Substitutions in a minibinder against a Novosphingobium cupin

The target is a cupin type-2 domain-containing protein from an unclassified Novosphingobium, possibly one domain of it: MPKIVLMRDAESEWEQVDGDWKAKYAKGDASLRFKRLMRHGMAGMPNVQRTEYMPHHHEPPHSHPEDEVIFVLSGTLFHGRDRLGFGDAIYVARDTTYSLRTEEEGASFVRVGFGDLSAPAA

The starting binder has 63 residues: MLIKELIKELALYFYENSDKSKSAGKVYNKFADAAYDIYEENGYDTYDADEVAWEYFLKYVLP

Backbone model:
């Protein structure tokens, strides 16, 4: 198994998530796009995504079975009333319910998902 | 419980007074911010407001 893995931004494609806000608000706002830079794998690689939220995007309350860190690259990301700008980070432990949103500036960030997944073989 | 009743009243106010042709995200941002004010004014942690704000937004603001 390789010990060093490179993923180039130019080799990654944007995945666009758009939709009718009424249909998407039943499941959350989908005004975002992301690049999947690394995926969880046999070598224990983390999930790494570069994500952009449009202005006034709402990621509704949800949880993940993995720990994660979000590091903000631009704009302003809100967790409740906590304002996160360039250089700020938020850690969310697995199985923790949280939501995220943006205002006029939107936001871009890196999301790293890692750690031991749930009891059945991650 | 009393706090959820206040958020429902807020949601019904937004239902009556928000321009439904505008972005739902813009409406939600204003609604959630007001819900956070209500939580804070009543001694609650605003982190606890997110689920109620989202649920009541979908249920009462944009049914």
């Amino acid at each position: 198994m390789p010990k060093i893995v490179l993923m180039r931004d130019a080799e990654s494609e944007w995945e666009q998530v758009d939709g009718d806000w009424k249909a998407k608000y039943a499941k959350g706002d989908a005004s975002l796009r992301f690049k999947r830079l690394m995926r969880h794998g046999m070598a224990g690689m983390p999930n790494v995504q570069r994500t952009e939220y449009m202005p006034h995007h709402h990621e509704p309350p949800h949880s993940h079975p993995e720990d994660e860190v979000i590091f903000v690259l631009s704009g302003t990301l809100f967790h409740g009333r906590d304002r996160l700008g360039f250089g700020d980070a938020i850690y969310v432990a697995r199985d923790t319910t949280y939501s995220l949103r943006t205002e006029e500036e939107g936001a871009s960030f890196v999301r790293v998902g890692f750690g031991d997944l749930s009891a059945p073989a991650a | 419980m009393l706090i959820k009743e206040l958020i429902k009243e807020l949601a019904l106010y937004f239902y009556e007074n928000s321009d439904k042709s505008k972005s739902a995200g813009k409406v939600y941002n204003k609604f959630a911010d007001a819900a956070y004010d209500i939580y804070e004014e009543n001694g609650y942690d605003t982190y606890d407001a997110d689920e109620v704000a989202w649920e009541y937004f979908l249920k009462y603001v944009l049914p």

The site consists mostly of loops. At one end, target W21, Y25, H56, H58, P60 and P61 offer rings to pack against. Nearby are target T97, S99, R101 and T102, and at the other end lies the stretch from H79 to D82, including R81. The binder meets this surface with helix 2, which carries its contacts from A24 to E40, and helix 3, which carries those from Y47 to W54.

All structures and effects on binding described here are computational predictions, not measurements. Each mutant is made from, and compared with, the best binder so far, which we call the template.

1. With A24R and E51L, the modelled interaction gets weaker. Binder A24 sits against target W21 and Y25, whereas arginine loses both and only grazes target G28 and D29. Leucine keeps the glutamate's packing on target P61 and T97, but the binder shifts and its Y47 stops packing on target D82. A long, charged side chain may fit poorly beside the aromatic rings, although either substitution could be responsible. The starting binder remains the template.

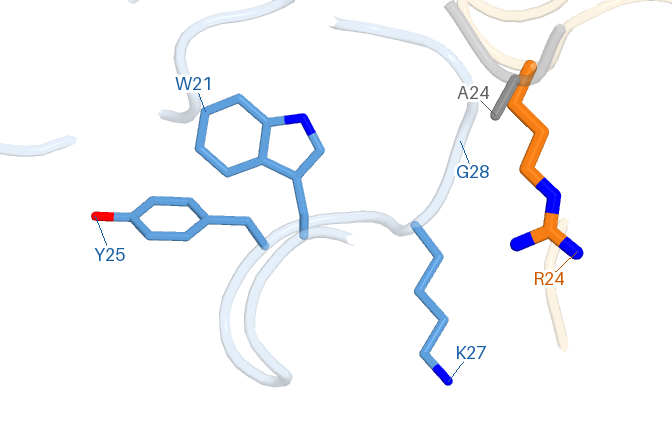
A24R near target W21, Y25, K27 and G28, with the old side chain gray, the new one orange and target residues blue. Throughout, dashed lines are the polar contacts of just the one model drawn; a bond that most other predictions lack is treated as absent in the text.

2. N29T together with E40K makes the modelled interaction much weaker, and both are dropped. In the template, binder N29 hydrogen-bonds to target H56, R101 and the backbone of T102, while binder E40 forms a salt bridge with target R81. The mutant cannot be placed reliably. Threonine may be too short for that network, and lysine would bring a positive charge toward an arginine.

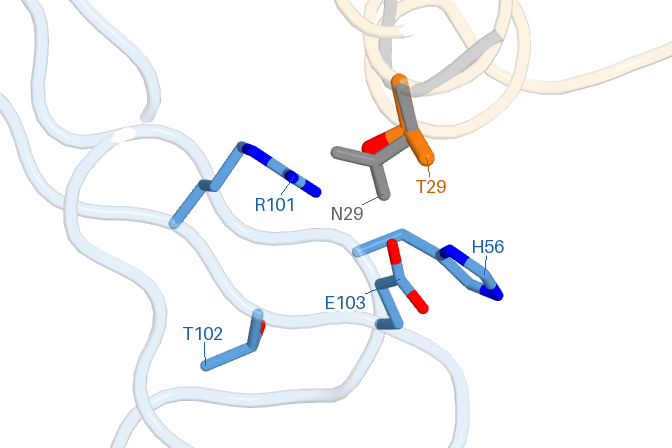
N29T, with the mutant laid onto the earlier pose, beside target H56, R101, T102 and E103.

3. Y47H leaves the modelled interaction about the same. The tyrosine in helix 3 packs on target H79 and D82 and hydrogen-bonds to D82. Histidine gives up the packing on D82 but keeps the other contacts, so a smaller polar ring seems sufficient. The template is unchanged.

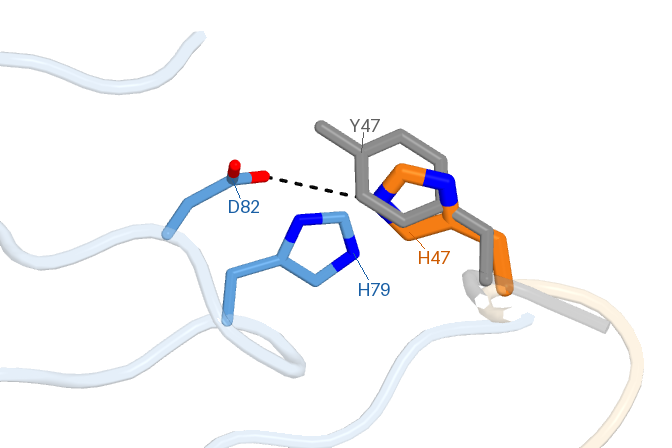
Y47H next to target H79 and D82.

4. When E40G is paired with D50N, the modelled interaction weakens sharply, and no dependable pose emerges. Glycine removes the carboxylate that pairs with target R81 and may destabilize helix 2. Asparagine neutralizes binder D50, which hydrogen-bonds to target S99 from helix 3. An amide could in principle still make that bond, but the two effects cannot be separated. Neither substitution is kept.

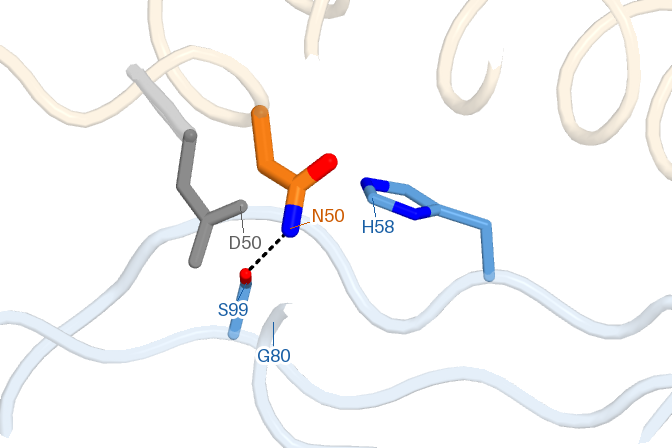
D50N with target H58, G80 and S99.

5. Combining K26V with Y47H gives a stronger modelled interaction. Valine packs on target H56, as the lysine did, and binder H47 keeps the hydrogen bond to target D82 while losing the tyrosine's packing. Since Y47H alone made little difference, K26V is the likelier source of the gain. A compact, uncharged group may suit the histidine ring better than a flexible cation. This mutant becomes the template.

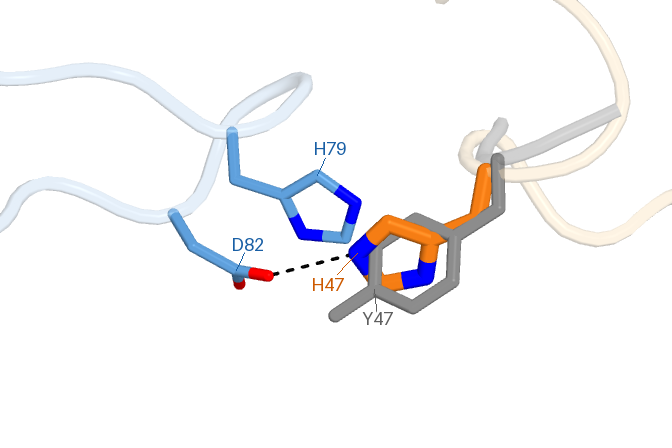
Y47H, here in the double mutant, beside target H79 and D82.

6. A24V and G25A make the modelled interaction far weaker. In the current template these helix 2 residues make only glancing contacts, A24 with target Y25 and G25 with target H56. Both replacements add bulk, and the mutant has no trustworthy placement. The helix may lie too close to the target to allow it, though we cannot tell which position matters. The template stays.

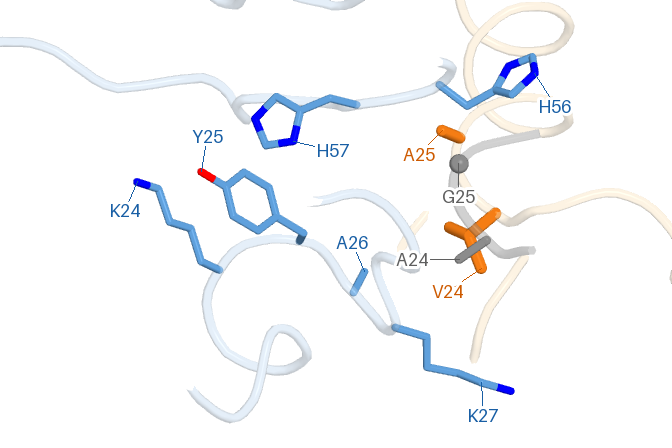
A24V and G25A among target K24, Y25, A26, K27, H56 and H57.

7. The modelled interaction gets weaker with S23K, which is not retained. This serine, in the loop before helix 2, brushes target G28 and D29. Lysine only brushes D29 and forms no salt bridge, despite the opposite charges. These faint contacts do not really explain the loss.

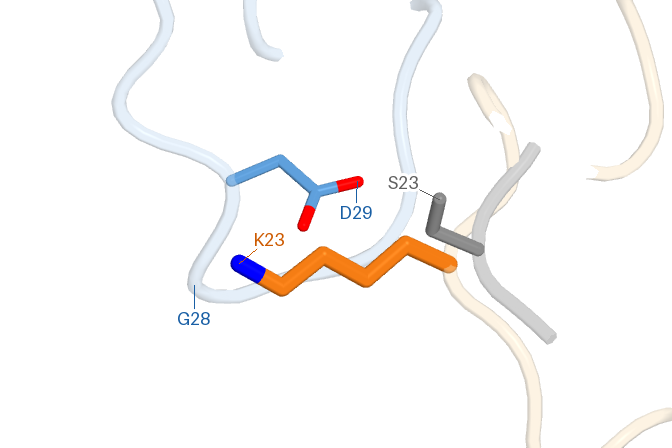
S23K near target G28 and D29.

8. W54S weakens the modelled interaction. The helix 3 tryptophan spans target Y25, H58, P60 and P61. Serine keeps only P61 of these, adding packing on target T97 and a hydrogen bond to its backbone. The binder shifts: its A24 meets target P60, its V26 moves from target H56 to H58, and its Y28 moves from target H58 to P61. Binder N29 also loses its bond to target H56. The ring at position 54 thus appears to help hold both helices in register, and the template keeps it.

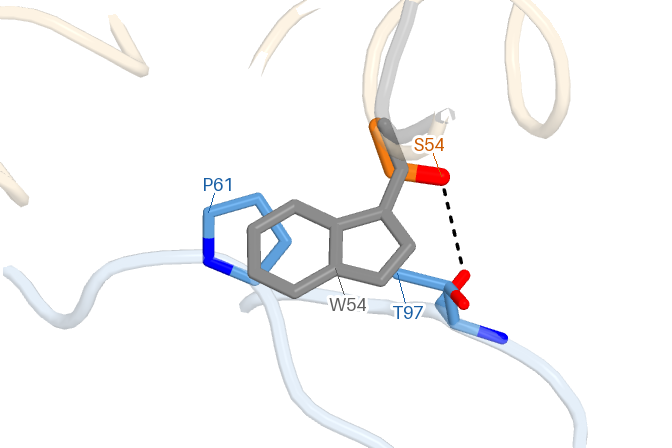
W54S, with the old binder laid onto the new pose, beside target P61 and T97.

9. With W54H, the modelled interaction is essentially unchanged. Histidine loses target Y25 and H58 but keeps P60 and P61 and picks up W21, which binder L58 now also touches. Set against the serine result, this suggests that a flat ring on the two prolines matters more than the full size of tryptophan. The template is not replaced.

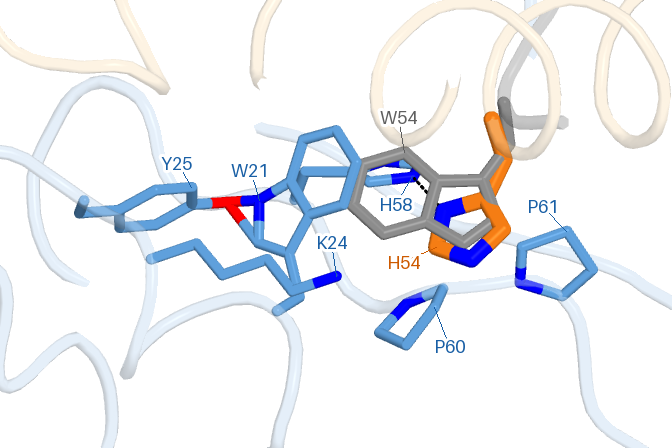
W54H among target W21, K24, Y25, H58, P60 and P61.

10. V26A plus Y36L leaves the modelled interaction much weaker, and the pair is discarded. Alanine still packs on target H56, and leucine, like the tyrosine, packs on target G80 and R81, so the partners alone do not explain the drop. Both side chains are smaller, and leucine lacks an aromatic face to lay against the glycine backbone and the arginine. Poorer packing at either position is plausible.

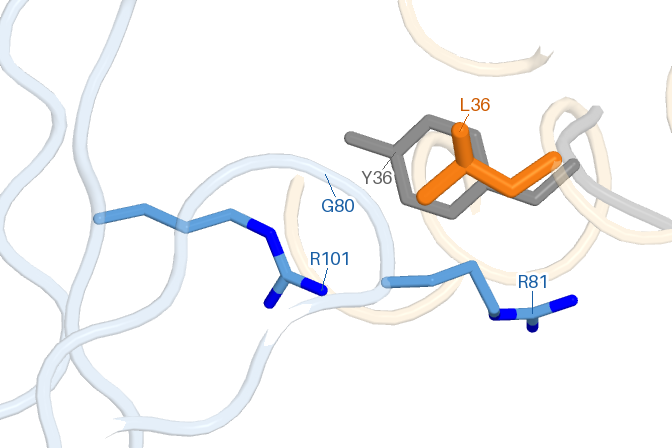
Y36L with target G80, R81 and R101.

11. For N29D with E40Y, the modelled interaction is far weaker and the pose is uncertain. Aspartate has the shape of asparagine but cannot donate a hydrogen bond, which may disrupt the network with target H56, R101 and T102. Tyrosine cannot replace the glutamate's salt bridge to target R81. Either loss could matter, and neither substitution goes forward.

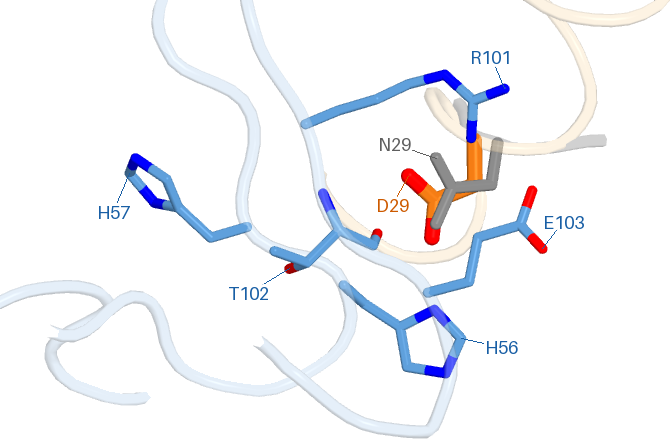
N29D near target H56, H57, R101, T102 and E103.

12. N29G on its own makes the modelled interaction weaker. The hydrogen bonds to target H56, R101 and T102 disappear, leaving a marginal contact with R101. This isolates position 29 and supports a role for its amide, although glycine may also loosen the helix. The template keeps its asparagine.

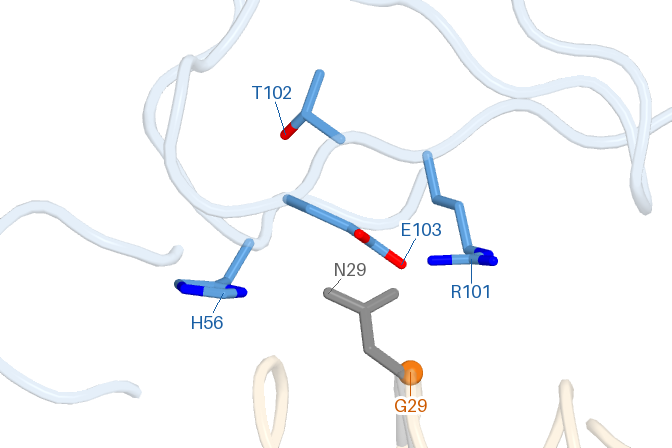
N29G beside target H56, R101, T102 and E103.

13. Under G25L and V26W, the modelled interaction weakens greatly, and the binder finds no convincing position. Both template residues face target H56, the glycine touching lightly and the valine packing against it. Two much larger side chains probably crowd this spot. As in mutant 6, position 25 is enlarged along with a neighbour, so its own share is unknown. The template stands.

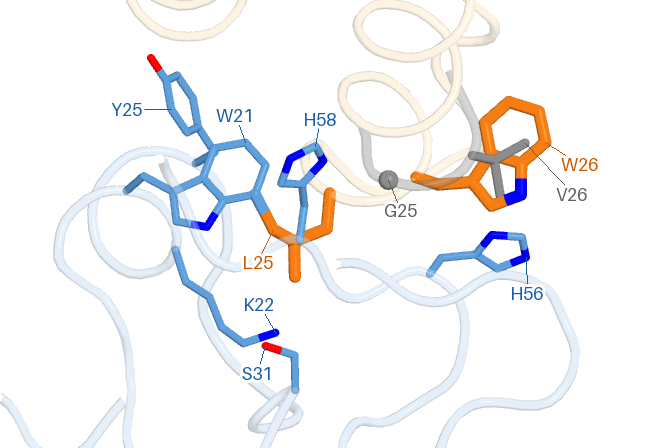
G25L and V26W among target W21, K22, Y25, S31, H56 and H58.

14. D37M and E51K together produce a much weaker modelled interaction. Methionine exchanges the aspartate's salt bridge with target R81 for a passing contact, and the backbone hydrogen bond between binder D33 and target R81 is lost too. In helix 3, lysine keeps target T97 but leaves P61. Disturbing the acidic group around the arginine is a plausible cause, though the charge reversal at 51 may contribute. Both are rejected.

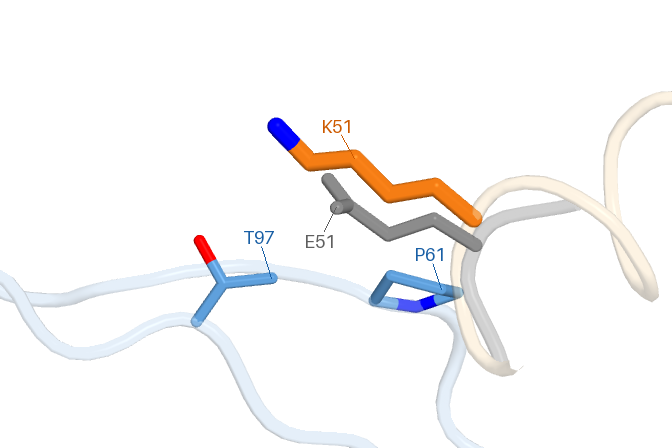
E51K next to target P61 and T97.

15. A32I makes the modelled interaction stronger. The alanine, about a turn along helix 2 from binder N29, has no persistent target contact, but isoleucine reaches target R101 and packs on it. An arginine has a hydrocarbon stem as well as a charged tip, and the added nonpolar surface may cover part of it. This mutant is the new template.

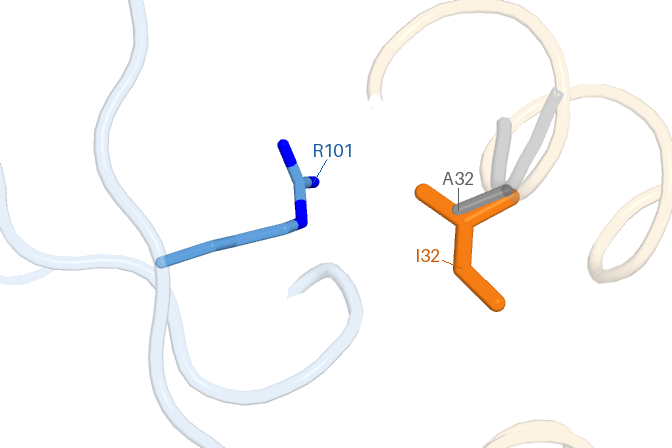
A32I beside target R101.

16. With L2E and T46V, the modelled interaction gets stronger. Neither position, one in the N-terminal loop and the other in helix 3, contacts the target consistently before or after, so the interface offers no direct explanation. An effect on the binder's own fold or charge is possible, and neither substitution can be credited alone. Both are carried forward.

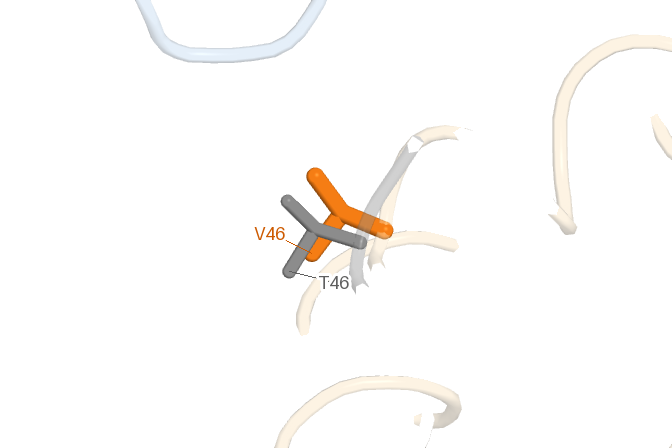
T46V, with no target residue close enough to be drawn.

Mutant 16 is the best design overall, carrying L2E, K26V, A32I, T46V and Y47H: MEIKELIKELALYFYENSDKSKSAGVVYNKFIDAAYDIYEENGYDVHDADEVAWEYFLKYVLP

Its modelled interaction is much stronger than that of the starting binder, and the interface is predicted with confidence. Binder H47 now packs on target H79 without the bond to D82. Target W21 is surrounded by binder A24, Y28, W54, F57 and L62.

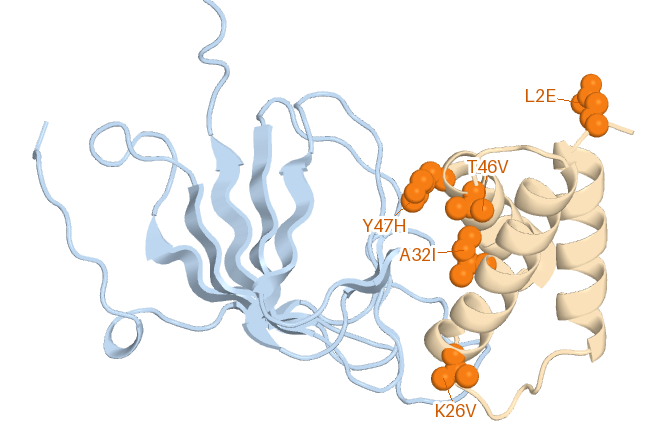
The whole final complex, with the target pale blue, the binder pale orange and side chains that differ from the start as orange spheres.

For this target, the predictions favor a binder that pairs ring packing with well-placed polar contacts. Binder position 54 suits tryptophan or histidine against target P60 and P61, and position 47 accepts tyrosine or histidine near target H79. Asparagine at 29 bonds to target H56, R101 and T102, flanked by compact hydrophobic residues: valine at 26 on target H56 and isoleucine at 32 on target R101. Around target R81, the favored arrangement is acidic residues at binder 33, 37 and 40 with tyrosine at 36, while binder D50 and E51 meet target S99 and T97. Support for those residues is less direct, since 33 is never varied and the others change only in pairs.

The predictions disfavor lysine at binder position 23, serine at 54 and glycine at 29. On the evidence of paired substitutions, they also argue against adding bulk at 24 and 25, placing a large ring at 26, or removing the acids that face target R81.